Interviewer: The target is a HEPN domain-containing protein from Cyanophyceae.

Target sequence: MKPKSQKLIAKAQESYQAAQVLNEQGFYDFAASRAYYGMFYIAEAFLWEQDLTFSSHGAVIAAFGRDIAKKWIVPLEFHRFLINAQNKRATADYSVDDDLKITDVEVEILLDHCQQFISFATENL

Starting nanobody: DVQLVESGGGLVQPGGSLRLSCAASGFTFSKRAMGWFRQAPGKEREFIGAIYRGGSYAYYEVSEKGRFTISRDNSKNTLYLQMNSLRPEDTAVYYCAAARGLLKKGNFAYWGQGTLVTVSS

Predicted complex (target, then binder):
Amino acid sequence: MKPKSQKLIAKAQESYQAAQVLNEQGFYDFAASRAYYGMFYIAEAFLWEQDLTFSSHGAVIAAFGRDIAKKWIVPLEFHRFLINAQNKRATADYSVDDDLKITDVEVEILLDHCQQFISFATENL
Amino acid sequence: DVQLVESGGGLVQPGGSLRLSCAASGFTFSKRAMGWFRQAPGKEREFIGAIYRGGSYAYYEVSEKGRFTISRDNSKNTLYLQMNSLRPEDTAVYYCAAARGLLKKGNFAYWGQGTLVTVSS
Repeated sequence: MKPKSQKLIAKAQESYQAAQVLNEQGFYDFAASRAYYGMFYIAEAFLWEQDLTFSSHGAVIAAFGRDIAKKWIVPLEFHRFLINAQNKRATADYSVDDDLKITDVEVEILLDHCQQFISFATENL
Repeated sequence: DVQLVESGGGLVQPGGSLRLSCAASGFTFSKRAMGWFRQAPGKEREFIGAIYRGGSYAYYEVSEKGRFTISRDNSKNTLYLQMNSLRPEDTAVYYCAAARGLLKKGNFAYWGQGTLVTVSS
């Protein structure tokens, strides 16, 4: 495992812990954002092991699907988890519509997916 | 010397079950993804599925439809294939394979000699 990949996993763990604290305090929008970044840092770690880096979230997410998940380096559902997390983060960061607010149940799902990303990376990198 | 030795093949009736084993030596088993392949008479070798080195996740080809389960015991350096609801078309030589490292499509480098499974009607 490359040193930067180790740092990205550590940063993902911190982001996951921050998401848990924010969720416990009822800050569901902020919790969703931190859960997404936890998964995003893991995606970057897998890409970096293939000597790949990108300058945008969309490019990272697309490459994670194309170069990582479709090549069986991670379970295929992890790409769907990352896409869903990005969509929830975008809603949480920019929407003021009460009908689009992130719920506690949705945050719990994001936390579960983020934990799966981190556990898998710890075991498989 | 890397060695993969399959066992557990044999004759089984349609609808039956069979558990294949693959004993590995000559490399750090827990650091490698493992897979199962099969080759029926007159056909090309077919991928069945693979298991990540941690053992918590596996990938299966869609054609298997939940009849087969891959597992591993890292303490015994052994890979397993549980086959249920066997059909005549499952008749093949079954091969254990080890990846060069992480699971990656096309990244299987070491192969066993195979074990024959015959499903006779």

All structures and binding outcomes here are computed predictions, not measurements.

What does Y59I do in the nanobody's CDR2, numbering sequentially along each chain?

Designer: Predicted binding is unchanged. Tyr59 rests against the target's Trp72, and so does isoleucine, suggesting that this contact does not require a ring. The starting design remains the current lead.

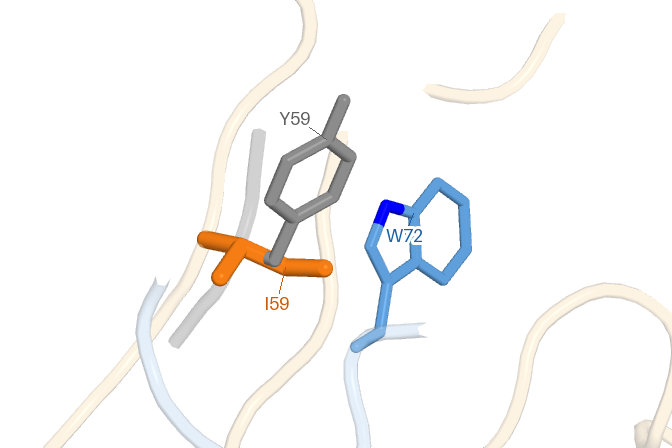
Y59I beside Trp72, with the old side chain gray, the new one orange and the target blue. The close-ups each come from a single predicted structure, whose polar contacts are dashed; the description keeps to bonds found in a majority of the models.

Interviewer: And A58T, next door?

Designer: It scores level with the current lead and is not kept. Neither alanine nor threonine makes lasting contact with the target.

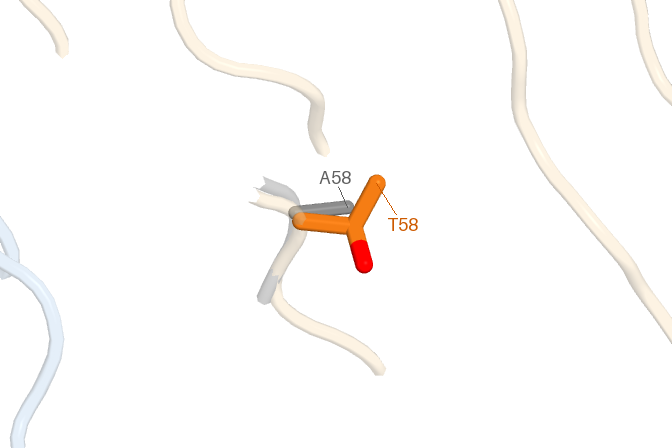
A58T, with no target residue near enough to draw.

Interviewer: What about Y52E, also in CDR2?

Designer: It is predicted to weaken binding greatly. Tyr52 hydrogen-bonds to the target's backbone at Trp72 and Val74, and nestles against those residues, Pro75 and Phe120. The glutamate design cannot be placed reliably, but burying a charge in such a nonpolar patch is probably costly.

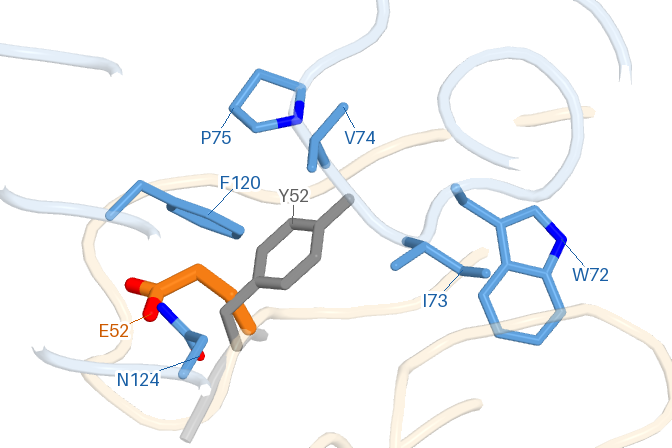
Y52E among target residues Trp72, Val74, Pro75 and Phe120.

Interviewer: How does an uncharged replacement, Y52M, fare?

Designer: Predicted binding is again sharply reduced, with no dependable model of the complex. Methionine is hydrophobic but lacks the flat ring and hydroxyl, so greasiness alone appears insufficient.

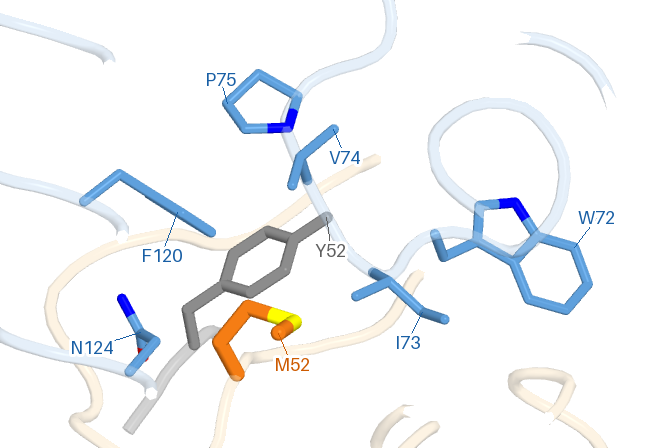
Y52M with the target's Trp72, Val74, Pro75 and Phe120.

Interviewer: Moving to CDR3, what does L103I do?

Designer: It scores below the current lead. Leu103 lies against the target's Trp72, while isoleucine's placement is uncertain. Branching closer to the backbone may fit the tryptophan less well.

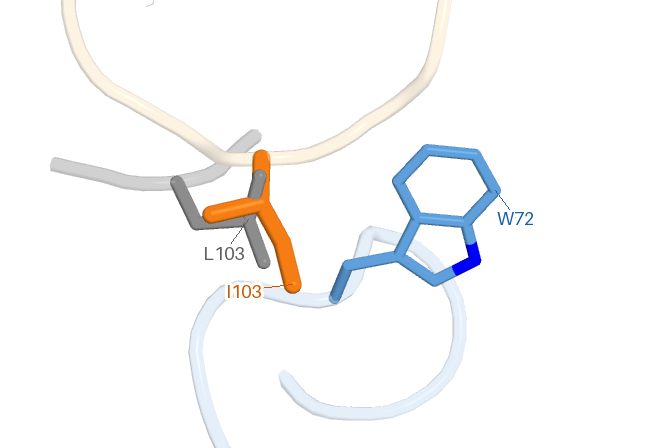
L103I laid onto the earlier design's pose, beside target Trp72.

Interviewer: And R53H in CDR2?

Designer: That is predicted to destabilize the complex. Arg53 hydrogen-bonds to the backbone of the target's Glu123 and leans on Asn124. The new contacts are unresolved, though histidine may be too short to do the same.

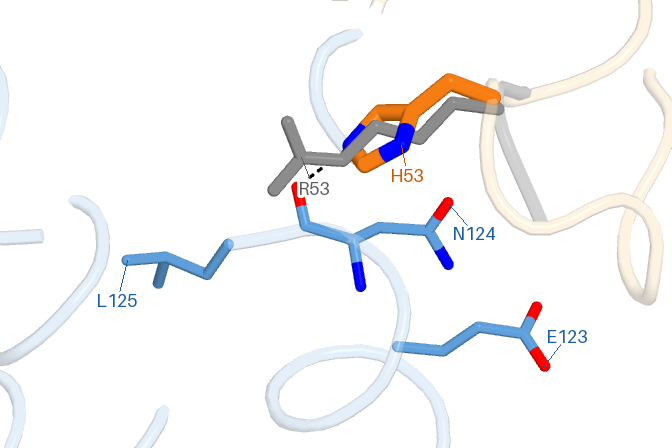
R53H near target residues Glu123, Asn124 and Leu125.

Interviewer: What happens with Y52V?

Designer: It scores far below the current lead, without a trustworthy binding arrangement. Valine cannot supply tyrosine's side-chain hydrogen bonds, and is probably too small to span the target's patch from Trp72 to Phe120.

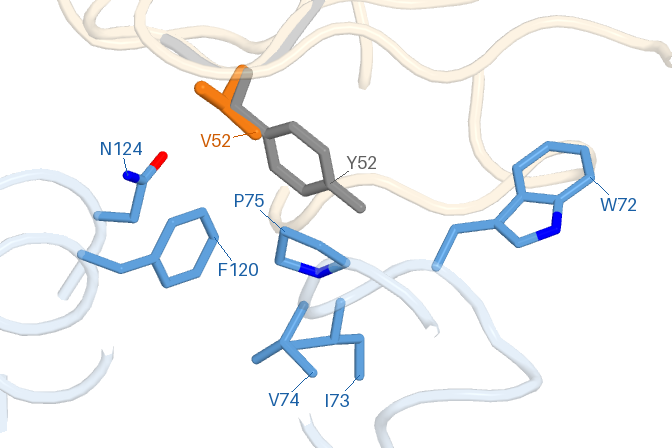
Y52V overlaid on the earlier design's pose, with target Trp72, Val74, Pro75 and Phe120.

Interviewer: What about Y57Q, at another CDR2 tyrosine?

Designer: It is predicted to diminish binding. Tyr57 covers the target's Pro75, Phe78 and Phe120 and hydrogen-bonds to Gln116. Glutamine's position is unclear. It can form hydrogen bonds, but presumably cannot replace the ring's broad nonpolar face.

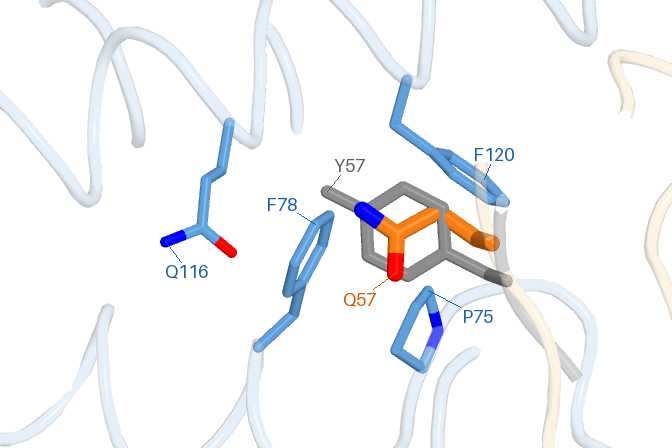
Y57Q with target Pro75, Phe78, Gln116 and Phe120.

Interviewer: And G54P in the same loop?

Designer: Predicted binding is reduced. Gly54 only grazes the target's Glu123 and the proline design has no reliable pose, so contacts explain little. Proline may restrict a backbone shape that glycine allows.

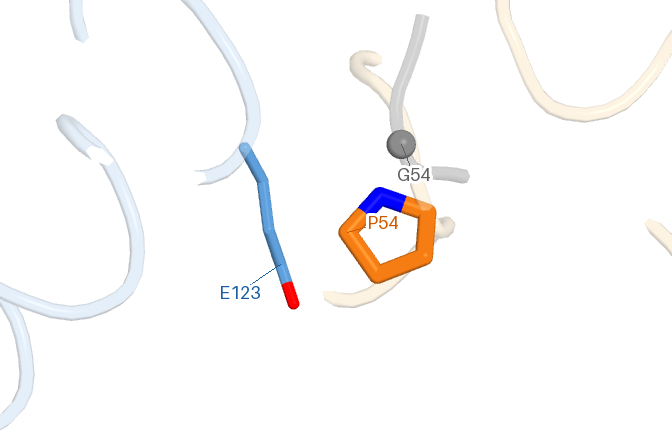
G54P next to the target's Glu123.

Interviewer: What do G54I, Y57R and Y59F do together?

Designer: They are predicted to destabilize the complex severely, leaving its geometry uncertain. Losing Tyr57's ring from the target's Pro75, Phe78 and Phe120 is a plausible cause. However, its effect cannot be separated from added bulk near target Glu123 or the hydroxyl removed near Trp72.

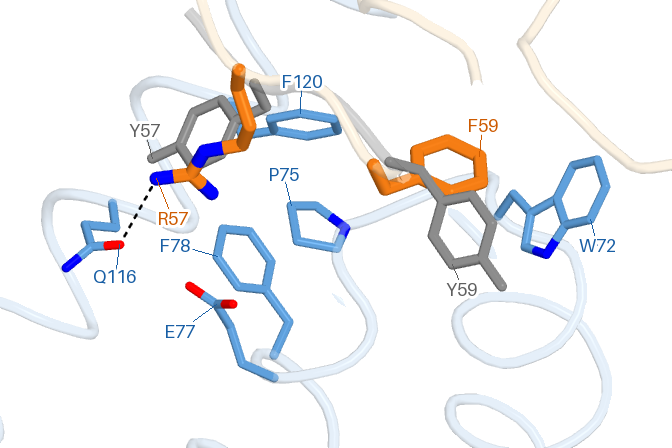
Y57R and Y59F with target Trp72, Pro75, Phe78, Gln116 and Phe120.

Interviewer: How about Y52H and S56K in CDR2, with K104Q in CDR3?

Designer: Predicted binding is about the same, so the starting design is still the current lead. His52 touches the target's Val74 and Phe120 but loses tyrosine's hydrogen bonds. Lys56 gives up serine's faint contact with target Glu123, and Gln104 sits against target Ile73 as lysine did. Histidine's flat ring may partly stand in for tyrosine, although the other mutations could be masking a cost.

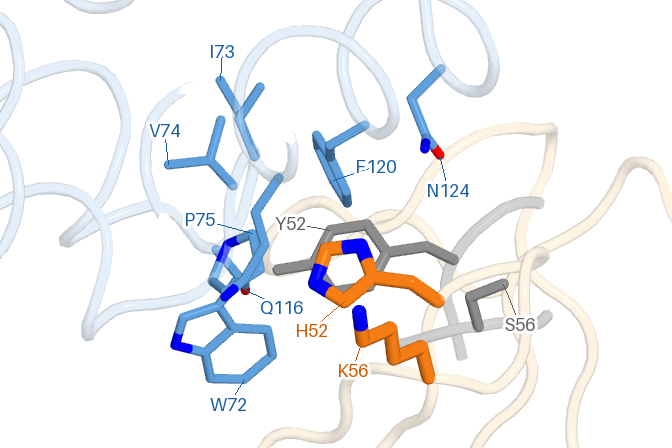
Y52H and S56K with target residues including Trp72, Val74, Gln116 and Phe120.

Interviewer: What does L102I do in CDR3?

Designer: It is predicted to strengthen binding, and this design becomes the current lead. Leu102 rests on the target's Asn124, whereas isoleucine only brushes Ile73 and Asn124. The binder's Arg53 also loses its hydrogen bond to target Glu123, so the contacts do not explain the gain.

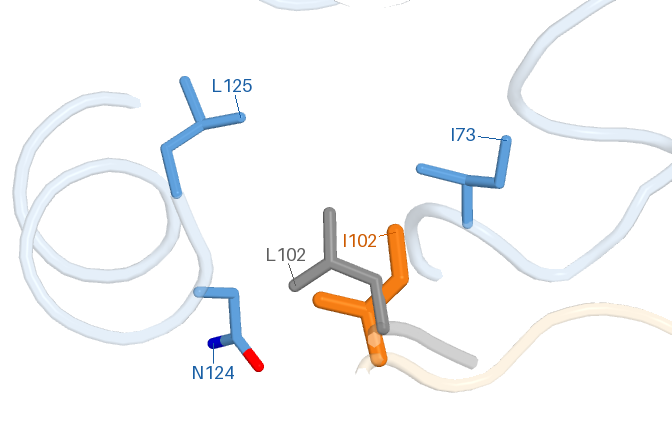
L102I beside target Ile73, Asn124 and Leu125.

Interviewer: From there, what about I102R, K104E and K105M in that loop?

Designer: The design scores on a par with the current lead and is set aside. Arg102 lies more fully against the target's Ile73, which Glu104 also contacts. Met105 keeps lysine's backbone-to-backbone hydrogen bond with target Lys71 and its packing against Lys71 and Trp72.

Elsewhere, the binder gains hydrogen bonds from Arg53 to the target's Leu125 backbone, from Gly54's backbone to Asn124, and from Ser56 to Glu123, while Tyr57 loses its bond to Gln116. Extra hydrogen bonds need not improve predicted binding.

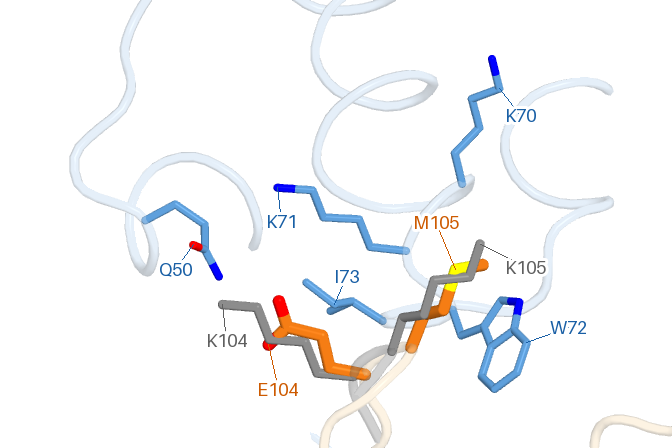
K105M and K104E with target Gln50, Lys70, Lys71, Trp72 and Ile73.

Interviewer: And R32H in CDR1, combined with A58T and K105R?

Designer: Predicted binding is improved, and all three join Ile102 in the current lead. Binder positions 32 and 58 have no persistent target contact before or after. Arg105 retains the backbone hydrogen bond with target Lys71 and still lies along Lys71 and Trp72. Arginine's flat end can suit a tryptophan, but these contacts show no clear cause. A58T alone was neutral earlier, and no single mutation can take the credit.

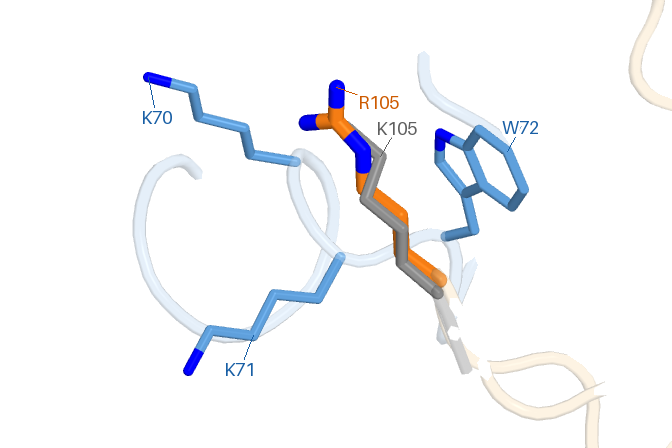
K105R beside the target's Lys70, Lys71 and Trp72.

Interviewer: What does Y52D do in this background?

Designer: It is predicted to diminish binding drastically, and no convincing pose emerges. Aspartate removes the ring and hydroxyl that engage the target around Trp72 and Val74. Like glutamate, it probably brings charge where nonpolar surface is preferred.

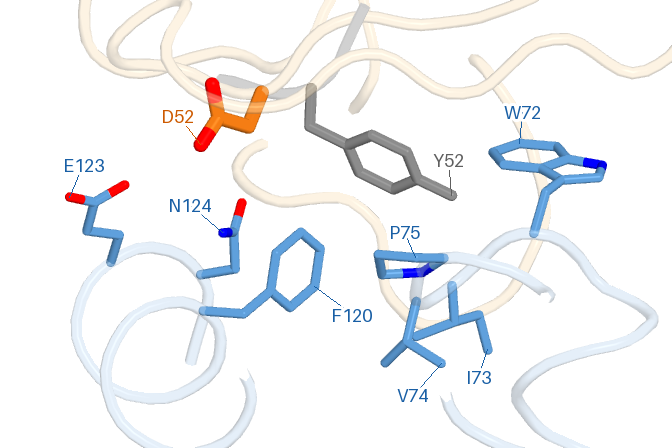
Y52D amid target residues including Trp72, Val74, Pro75 and Phe120.

Interviewer: And K104E on its own?

Designer: Predicted binding is essentially unchanged, so lysine stays. Lys104 rests against the target's Ile73, while glutamate only skims Lys71 and Ile73. Tolerance of a reversal suggests that charge matters little here.

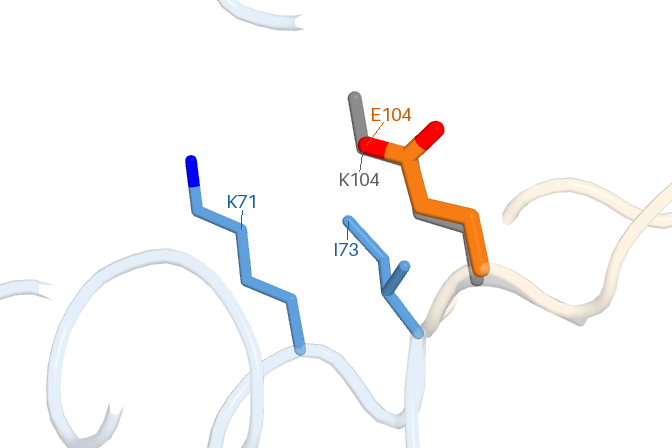
K104E near target Lys71 and Ile73.

Interviewer: What about S56K on its own?

Designer: It is predicted to boost binding and is carried into the current lead. Ser56 has no stable target contact in this background, and lysine just reaches the target's Gln116. The binder's Tyr59 also gains contact with target Leu76, so the benefit may come indirectly from how CDR2 settles.

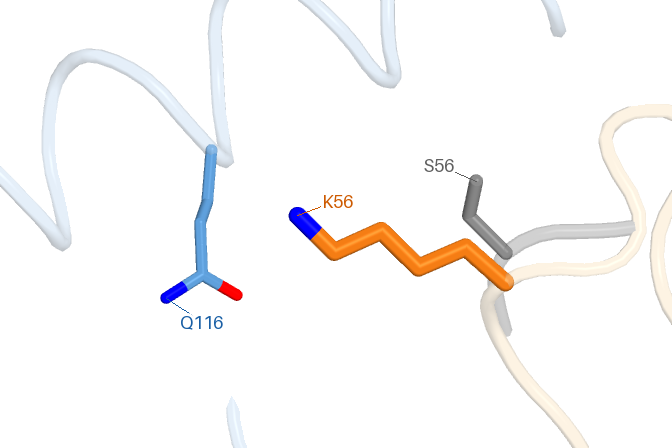
S56K beside the target's Gln116.

Interviewer: What happens with I102L, restoring the original residue?

Designer: It scores below the current lead, so isoleucine stays. Both side chains sit against the target's Asn124 here, leaving the difference unexplained, but the preference for isoleucine holds in two backgrounds.

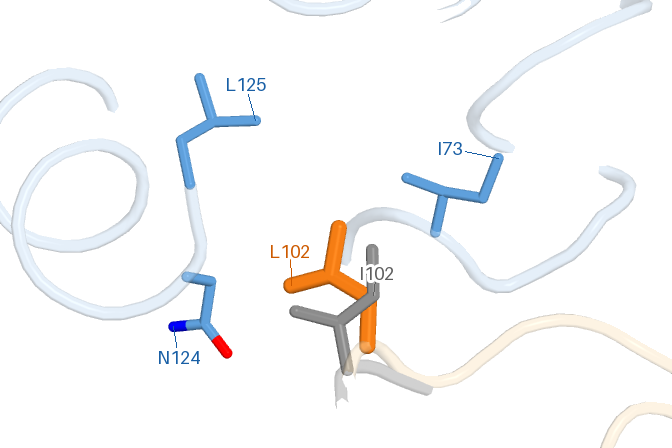
I102L with target Ile73, Asn124 and Leu125.

Interviewer: Which design comes out best overall?

Designer: The one carrying R32H, S56K, A58T, L102I and K105R. It scores far above the starting nanobody, and its interface is predicted with moderate confidence.

Final sequence: DVQLVESGGGLVQPGGSLRLSCAASGFTFSKHAMGWFRQAPGKEREFIGAIYRGGKYTYYEVSEKGRFTISRDNSKNTLYLQMNSLRPEDTAVYYCAAARGILKRGNFAYWGQGTLVTVSS

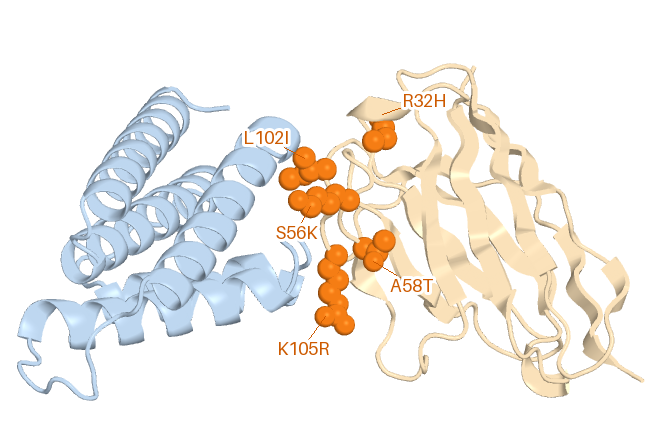
The whole final complex, with the target pale blue, the binder pale orange and side chains that differ from the start as orange spheres.

Interviewer: So what does this target want from a binder?

Designer: The predictions favor aromatic and hydrophobic cover for the target's Trp72 to Pro75 loop and the nearby helical residues Phe78 and Phe120. Tyrosines at binder positions 52 and 57 provide both packing and hydrogen bonds. The binder's framework Phe47, along with Tyr59, Leu103 and Arg105, surrounds target Trp72, and position 105 also bonds to Lys71 backbone to backbone.

Around that core, the predictions favor the binder's long Arg53 reaching the target backbone, glycine at 54, lysine at 56, isoleucine at 102 and leucine at 103. Position 59 tolerates isoleucine, and 104 tolerates glutamate, although Lys104 hydrogen-bonds to target Gln50 in the final model.

They disfavor acidic or aliphatic replacements at 52, loss of the ring at 57, histidine at 53 and proline at 54. Leucine and isoleucine should not be treated as interchangeable, because the same swap improves predicted binding at 102 and reduces it at 103.